# Side-chain choices in a nanobody against a rodent KHDC1-like protein

The site on this rodent KHDC1-like protein posed a problem of mixed chemistry. Aromatic and aliphatic side chains on its helices and strands lay beside charged and polar ones, so a binder had to cover greasy surface without stranding groups that need hydrogen bonds. The binder was a 122-residue nanobody (VHH). All structures and binding effects described here were computed, and none was measured.

Target sequence, possibly one domain of the protein: MGAWWTWPENFDAPLVFYLTEEQEKVIFGQGDAFLPCIEKHSHTLIQLEPWFTATSHTQVTVVGPPKAKQWLRNMVQYLGHQDARCQAQGLEMLQHVRSQPLTKEDLAFSFIACPDTVLLLS

Starting nanobody: QVQLVESGGGLVQAGGSLRLSCAASGRTSNILLVGWFRQAPGKERDIVAAITGRTGIPYYADSVKGRFTISRDNAKNTVYLQMNSLKPEDTAVYYCNAYELGGNRVTVSESWGQGTQVTVSS

Predicted structure:
């Protein structure tokens, strides 16, 4: 994943999703203090913008290799999951990417179904 | 759309220093990444360094690590390349490049400056 930004195809198809103010603080910290380390460690470029709705949401746009974008999408999905085991997995992923770069092995890891296994589709 | 203008090139003796500037104008809030590339006669354009638009994370090609420093001044919308310990093999036209996220968040566009000549004499 070193010089991923030298490959034009990695700028295709940005991933866009939306966070509440609370979710933004969980993921990026107070004042988005963890944005630089998450951006650097996930091998992506991350743009945060106010999303003007009835509530204070943030529009998140992620540019980077497909596997890096998917990894981040999975982390966010786990963090927001109703099942506590899935939430714990999401928190572990978050702590990992805050502290150290994702490796090729991290990015190759397939999504593991949540422990309750009731989610058999998708 | 962003426009880029390079400056600061010139003739310098080996071991000397130069500071290149890339001034950005237009809608600069959507810049994801600003990069410096160089092209010597008869060679392909090579990456030199890059810096992320919001977080200021620098990246360097191995050939310039420890000798070149990329930085930015957000108030002036300008990215700098400080080139120290210059060698004859650093002789090239240096180009500034920016990747910009489109307003629709579906596309990323690329802008190039016109280039500035750097010549390092032995």
């Amino acid at each position: 994943m070193g010089a991923w930004w030298t490959w034009p195809e990695n700028f295709d198809a940005p991933l866009v999703f939306y966070l509440t103010e609370e979710q933004e603080k969980v993921i990026f910290g107070q004042g988005d203090a963890f944005l630089p380390c998450i951006e650097k460690h996930s091998h992506t470029l991350i743009q945060l913008e106010p999303w003007f709705t009835a509530t204070s949401h943030t529009q998140v746009t992620v540019v980077g290799p497909p596997k890096a974008k998917q990894w981040l999408r999975n982390m966010v999905q786990y963090l927001g999951h109703q099942d506590a085991r899935c939430q714990a997995q999401g928190l572990e992923m978050l702590q990992h990417v805050r502290s150290q770069p994702l490796t090729k092995e991290d990015l190759a890891f397939s999504f593991i179904a949540c422990p309750d296994t009731v989610l058999l589709l998708s | 759309q962003v426009q880029l203008v390079e400056s600061g090139g010139g003739l310098v003796q080996a071991g000397g220093s130069l500071r290149l500037s890339c001034a950005a104008s237009g809608r600069t809030s959507n810049i994801l990444l600003v990069g410096w590339f160089r092209q010597a006669p008869g060679k392909e354009r090579d990456i030199v360094a890059a810096i992320t638009g919001r977080t200021g994370i620098p990246y360097y090609a191995d050939s310039v690590k420890g000798r070149f420093t990329i930085s930015r001044d957000n108030a002036k919308n300008t990215v700098y390349l400080q080139m120290n310990s210059l060698k004859p093999e650093d002789t090239a036209v240096y180009y500034c490049n920016a990747y910009e996220l489109g307003g629709n968040r579906v596309t990323v566009s690329e802008s190039w400056g016109q280039g500035t000549q750097v010549t390092v004499s032995s």

Residues are numbered sequentially along each chain, not by an antibody scheme. Each mutant was made from, and compared with, the best design so far, called the template.

In the starting model, the binder's CDR1 residue L33, framework I47, and CDR2 residues A50 and Y59 gathered around target W5. Binder L33 also joined CDR3 residues Y99 and V108 against target F11. Binder T55 and I57 covered the target helix running from L35 to K40, while binder S29 formed a backbone hydrogen bond with Q47 on a target strand.

## 1. V34->M/E110->G

V34->M/E110->G was predicted to diminish binding. Neither binder V34 in CDR1 nor E110 in CDR3 had touched the target steadily, yet the mutant could not be placed on it with confidence. The contacts did not explain this, though a longer methionine might have disturbed the nanobody's own packing.

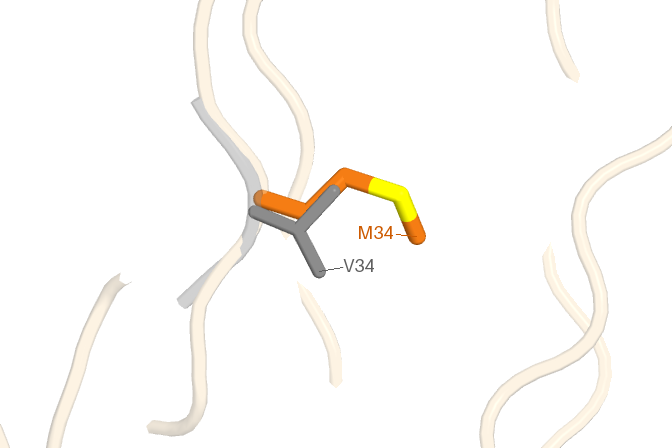
Close-up of V34->M, with the old side chain gray and the new one orange; target residues are blue in these views, but none is near enough to appear here. Throughout, dashed lines are the polar contacts of just the one model drawn; the description keeps to bonds found in a majority of the models.

## 2. S29->T/V108->A

The calculation strongly disfavored S29->T/V108->A. Binder S29 had made the backbone hydrogen bond with target Q47, and V108 had rested against target F11. No reliable complex emerged afterward. Threonine adds a branch and alanine removes hydrophobic surface, and either could have been responsible.

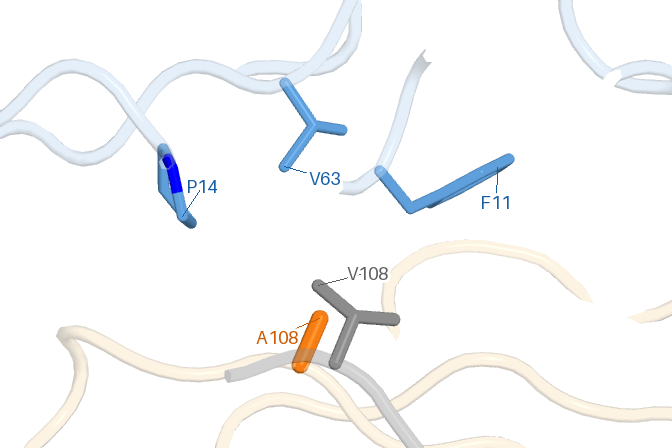
Close-up of V108->A with target F11, P14 and V63.

## 3. T55->S/R105->G

T55->S/R105->G was expected to leave binding about the same, and the template was kept. In CDR2, serine preserved threonine's hydrogen bond to target E39 and its contact with P36, but gave up packing against L35 and E39. In CDR3, glycine lost arginine's salt bridge to target E49 and only grazed the surface. This suggested that the salt bridge was dispensable and that a hydroxyl did the main work at binder position 55.

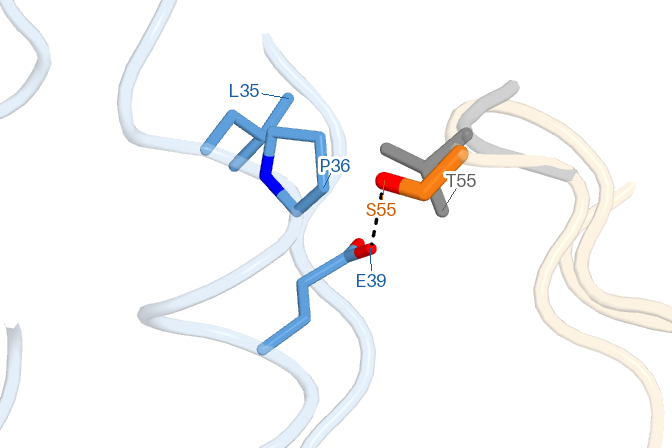
Close-up of T55->S with target L35, P36 and E39.

## 4. A50->V/R105->T

A50->V/R105->T was expected to hurt badly. Binder A50 had sat against target W5, R105 had paired with target E49, and the mutant had no dependable binding geometry. Since the previous mutant had tolerated losing that salt bridge, crowding of the tryptophan by valine was a plausible cause. An effect of threonine on the CDR3 loop could not be excluded.

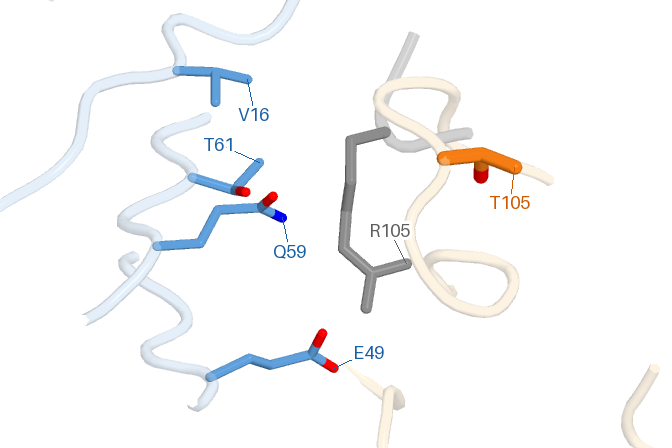
Close-up of R105->T with target V16, E49, Q59 and T61.

## 5. Y99->W/L101->W

Two CDR3 tryptophans, Y99->W/L101->W, were disfavored by the calculation. Binder Y99 had leaned on target F11, and L101 had lain across target P14, Q47 and T61. The modelled placement became uncertain, perhaps because these already occupied spaces could not take one or both of the larger rings.

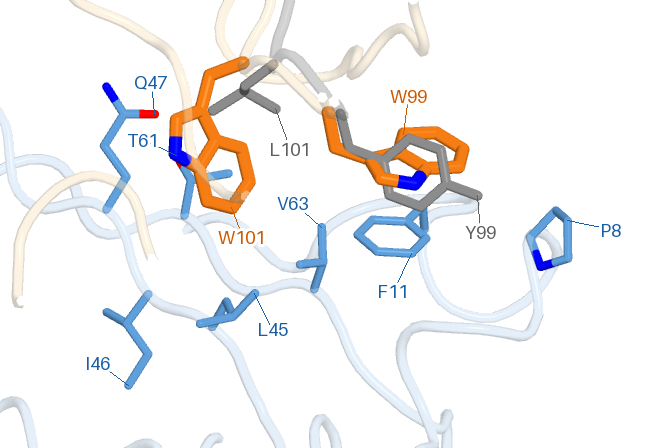
Close-up of Y99->W/L101->W with target P8, F11, L45, I46, Q47, T61 and V63.

## 6. G102->S/E110->G

G102->S/E110->G was predicted to boost binding and became the template. Neither CDR3 position had steady target contact before or after, but the interface around them shifted. Binder V106 settled onto target F11 and V63, while binder V108 left F11, L32 left V63, and R105 lost its salt bridge to E49.

Serine restricts the backbone more than glycine does, so the two changes may have redistributed flexibility and reshaped the loop. Because E110->G also appeared in the first mutant, V34->M became the likelier cause of that loss.

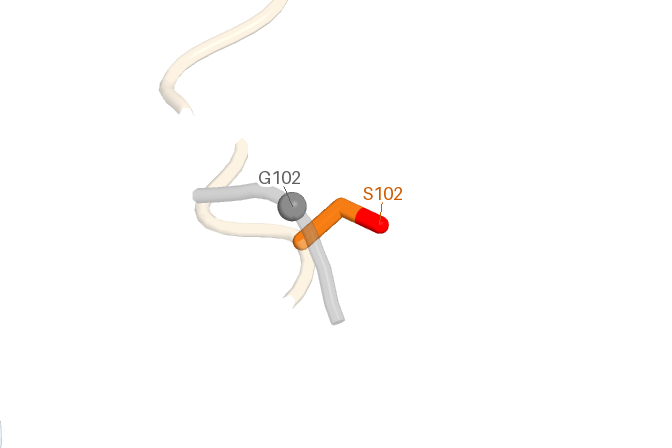
Close-up of G102->S, with no target residue near enough to be drawn.

## 7. R54->K/V108->L

The calculation strongly favored R54->K/V108->L, and both changes were carried forward. In CDR2, binder R54 had packed against target L35 and hydrogen-bonded to the backbone of target L48. Lysine instead lay against target Q47, which binder L32 now reached as well. Binder V106 lost target V63, and position 108 had no steady contact as either valine or leucine. These contacts did not account for so large a gain, and neither change could be credited alone.

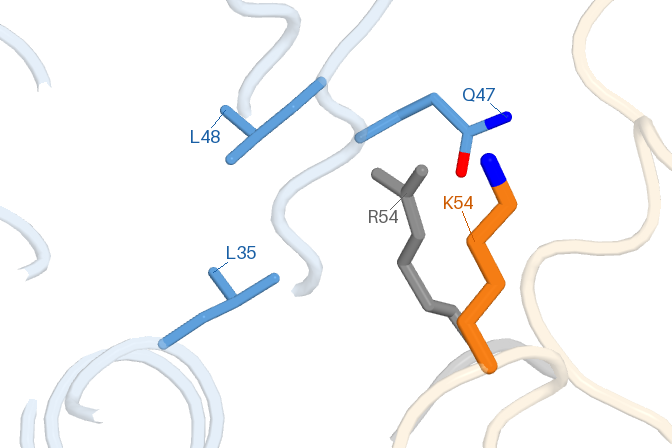
Close-up of R54->K with target L35, Q47 and L48.

## 8. L33->I/T52->I

L33->I/T52->I was predicted to diminish binding sharply. Binder L33 had spanned target F11 and L45, with T52 in CDR2 also touching L45. The mutant yielded no trustworthy pose. Isoleucine branches closer to the backbone than leucine and lacks threonine's hydroxyl, so shape or polarity may have outweighed any added hydrophobic surface.

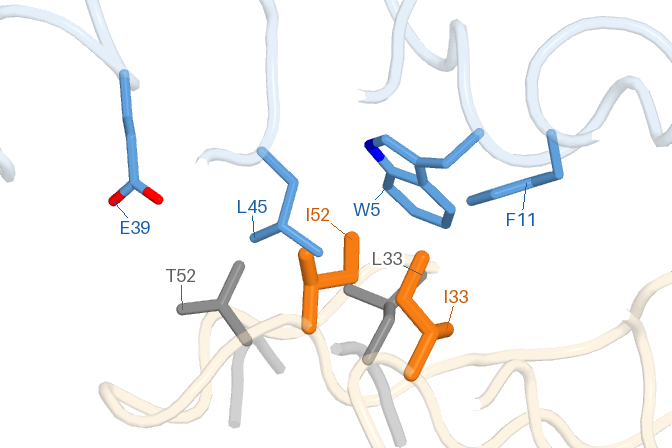
Close-up of L33->I/T52->I with target W5, F11, E39 and L45.

## 9. L33->I/Y99->F

L33->I/Y99->F was expected to hurt severely. Both original binder residues had contacted target F11, with L33 also reaching L45, and the new complex could not be modelled confidently. Two large losses sharing L33->I pointed toward a need for leucine's shape. That change was never tested alone, however, and removing the tyrosine hydroxyl may also have mattered.

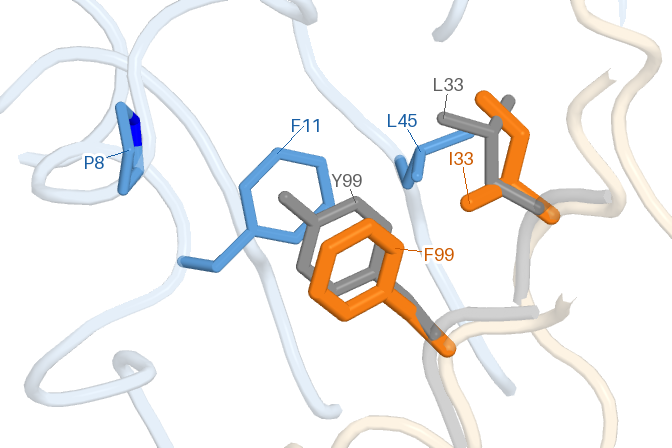
Close-up of L33->I/Y99->F with target P8, F11 and L45.

## 10. Y59->I/N104->F

Y59->I/N104->F was heavily disfavored by the calculation. Binder Y59 had packed against target W5, whereas N104 in CDR3 had only brushed target P14, V16 and Q59. No convincing arrangement remained. Losing an aromatic partner for the tryptophan was one possible reason, and adding a bulky ring at the rim was another.

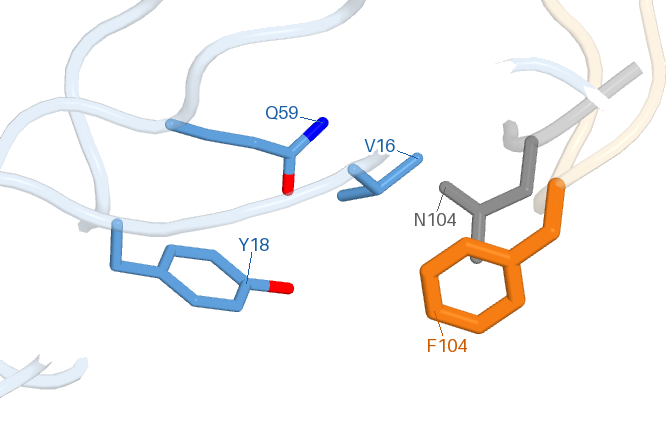
Close-up of N104->F with target V16, Y18 and Q59.

## 11. T52->S/K54->R

T52->S/K54->R was expected to help, and this CDR2 pair entered the template. Binder position 52 exchanged packing on target L45 for a hydrogen bond to target E39. The restored R54 formed a salt bridge with target D32, lay against L35, and hydrogen-bonded to Q47 and the L48 backbone, where lysine had simply rested on Q47. Binder L32 regained target V63, and T55 packed against E39.

Arginine's guanidinium group can serve several acceptors at once, and the smaller serine may have let the loop settle closer. The result also showed that lysine was not needed to keep the earlier predicted gain.

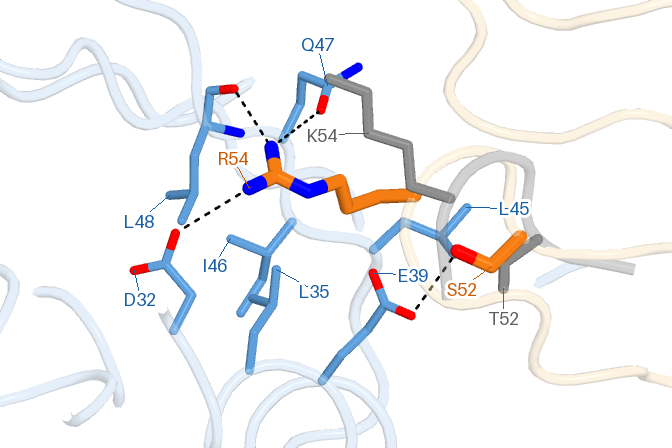
Close-up of T52->S/K54->R with target D32, L35, E39, L45, I46, Q47 and L48.

## 12. S52->T/E100->V

S52->T/E100->V was predicted to diminish binding. Threonine returned to target L45 at the expense of serine's hydrogen bond to E39, and binder L32 lost target V63. CDR3 position 100 had no steady contact in either form. The lost bond was the most visible explanation, although valine could have acted indirectly.

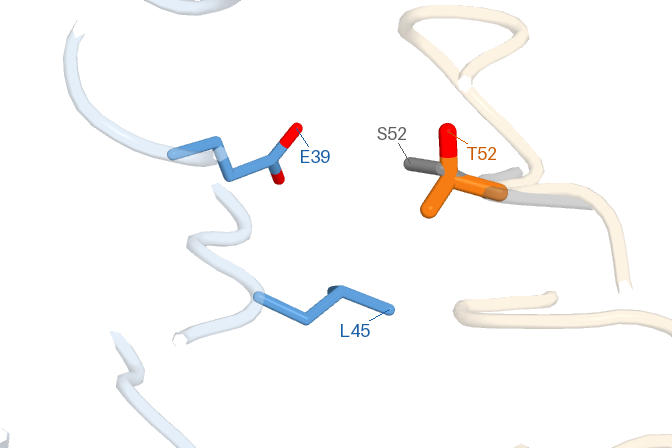
Close-up of S52->T with target E39 and L45.

## 13. I31->L/Y59->L

The calculation disfavored I31->L/Y59->L. In CDR1, position 31 lost its faint contact with target Q47. Binder Y59 had by now been covering target W5 and L45, but leucine reached only W5. Nearby, binder S52 lost its hydrogen bond to target E39, T55 stopped packing on E39, and I57 left target K40. The tyrosine ring may therefore have helped seat CDR2 against the helix.

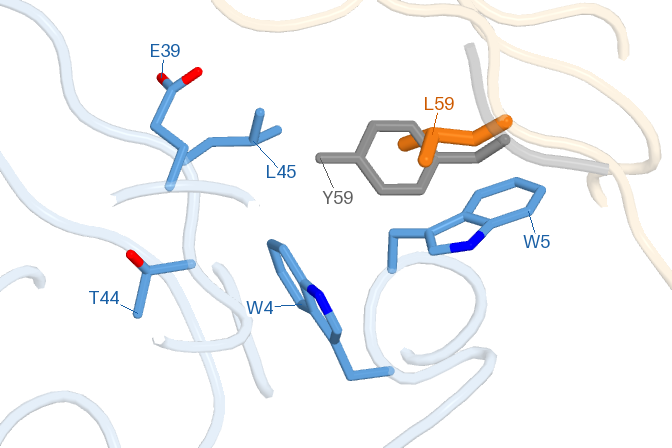
Close-up of Y59->L with target W4, W5, E39, T44 and L45.

## 14. S52->T/E100->D

S52->T/E100->D was expected to hurt considerably. Threonine again traded the hydrogen bond to target E39 for contact with L45, and binder L32 moved from target V63 to L45. Like glutamate, D100 made no steady target contact. The repeated pattern supported serine at position 52, but the contacts did not explain why the loss was greater with aspartate than with valine.

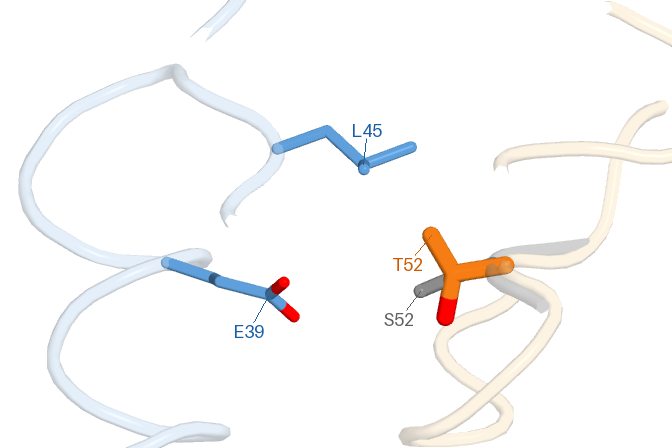
Close-up of S52->T with target E39 and L45.

## 15. Y59->S/R105->Y

A large drop in binding was predicted for Y59->S/R105->Y. Binder Y59 had covered target W5 and L45, while R105 had merely skimmed target P14. The mutant's position on the target was unresolved. Serine was probably too small to replace the ring, consistent with the losses involving isoleucine and leucine there, though each had come with a second change.

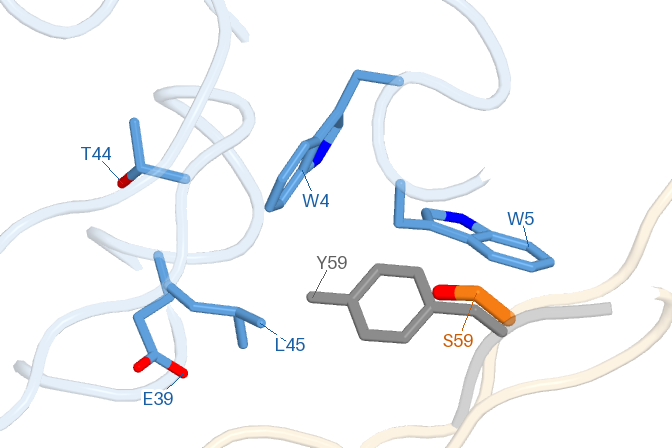
Close-up of Y59->S with target W4, W5, E39, T44 and L45.

## The final design and what the target wanted

The best design was mutant 11, which differed from the start by T52->S/G102->S/V108->L/E110->G. The calculation favored it strongly over the starting nanobody and modelled its interface with confidence.

Final nanobody: QVQLVESGGGLVQAGGSLRLSCAASGRTSNILLVGWFRQAPGKERDIVAAISGRTGIPYYADSVKGRFTISRDNAKNTVYLQMNSLKPEDTAVYYCNAYELSGNRVTLSGSWGQGTQVTVSS

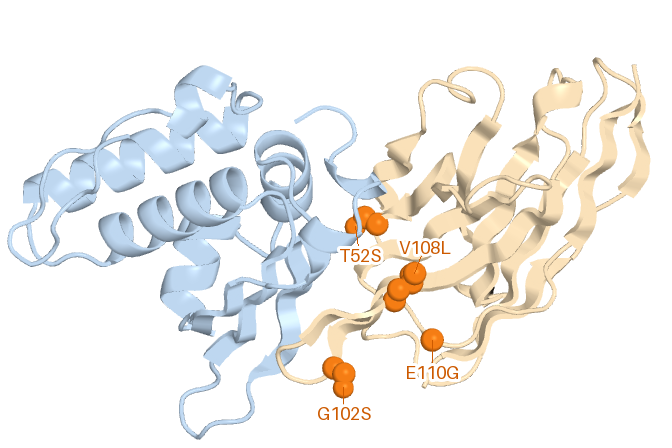
The whole final complex, with the target pale blue, the binder pale orange and the side chains that differ from the start shown as orange spheres.

The predictions favored closely fitted hydrophobic side chains over target W5, F11, L45 and V63. On the binder, these were small A50, aromatic Y59 and framework I47 against W5, together with L33, Y99 and V106 around F11. Binder L32 and L101 extended that cover across the target strands.

At the polar edge, they favored small hydroxyl residues at binder positions 52 and 55 for target E39, with I57 covering target P36 and K40. Alongside S52, arginine at 54 suited target D32, Q47 and the L48 backbone. The salt bridge to target E49 appeared unnecessary, and the retained S102, L108 and G110 seemed to contribute, if at all, through loop shape.

With the caveat that all changes came in pairs, the predictions argued against replacing binder Y59, putting branched residues at 50 or 52, swapping L33 for isoleucine, or enlarging both Y99 and L101 to tryptophan.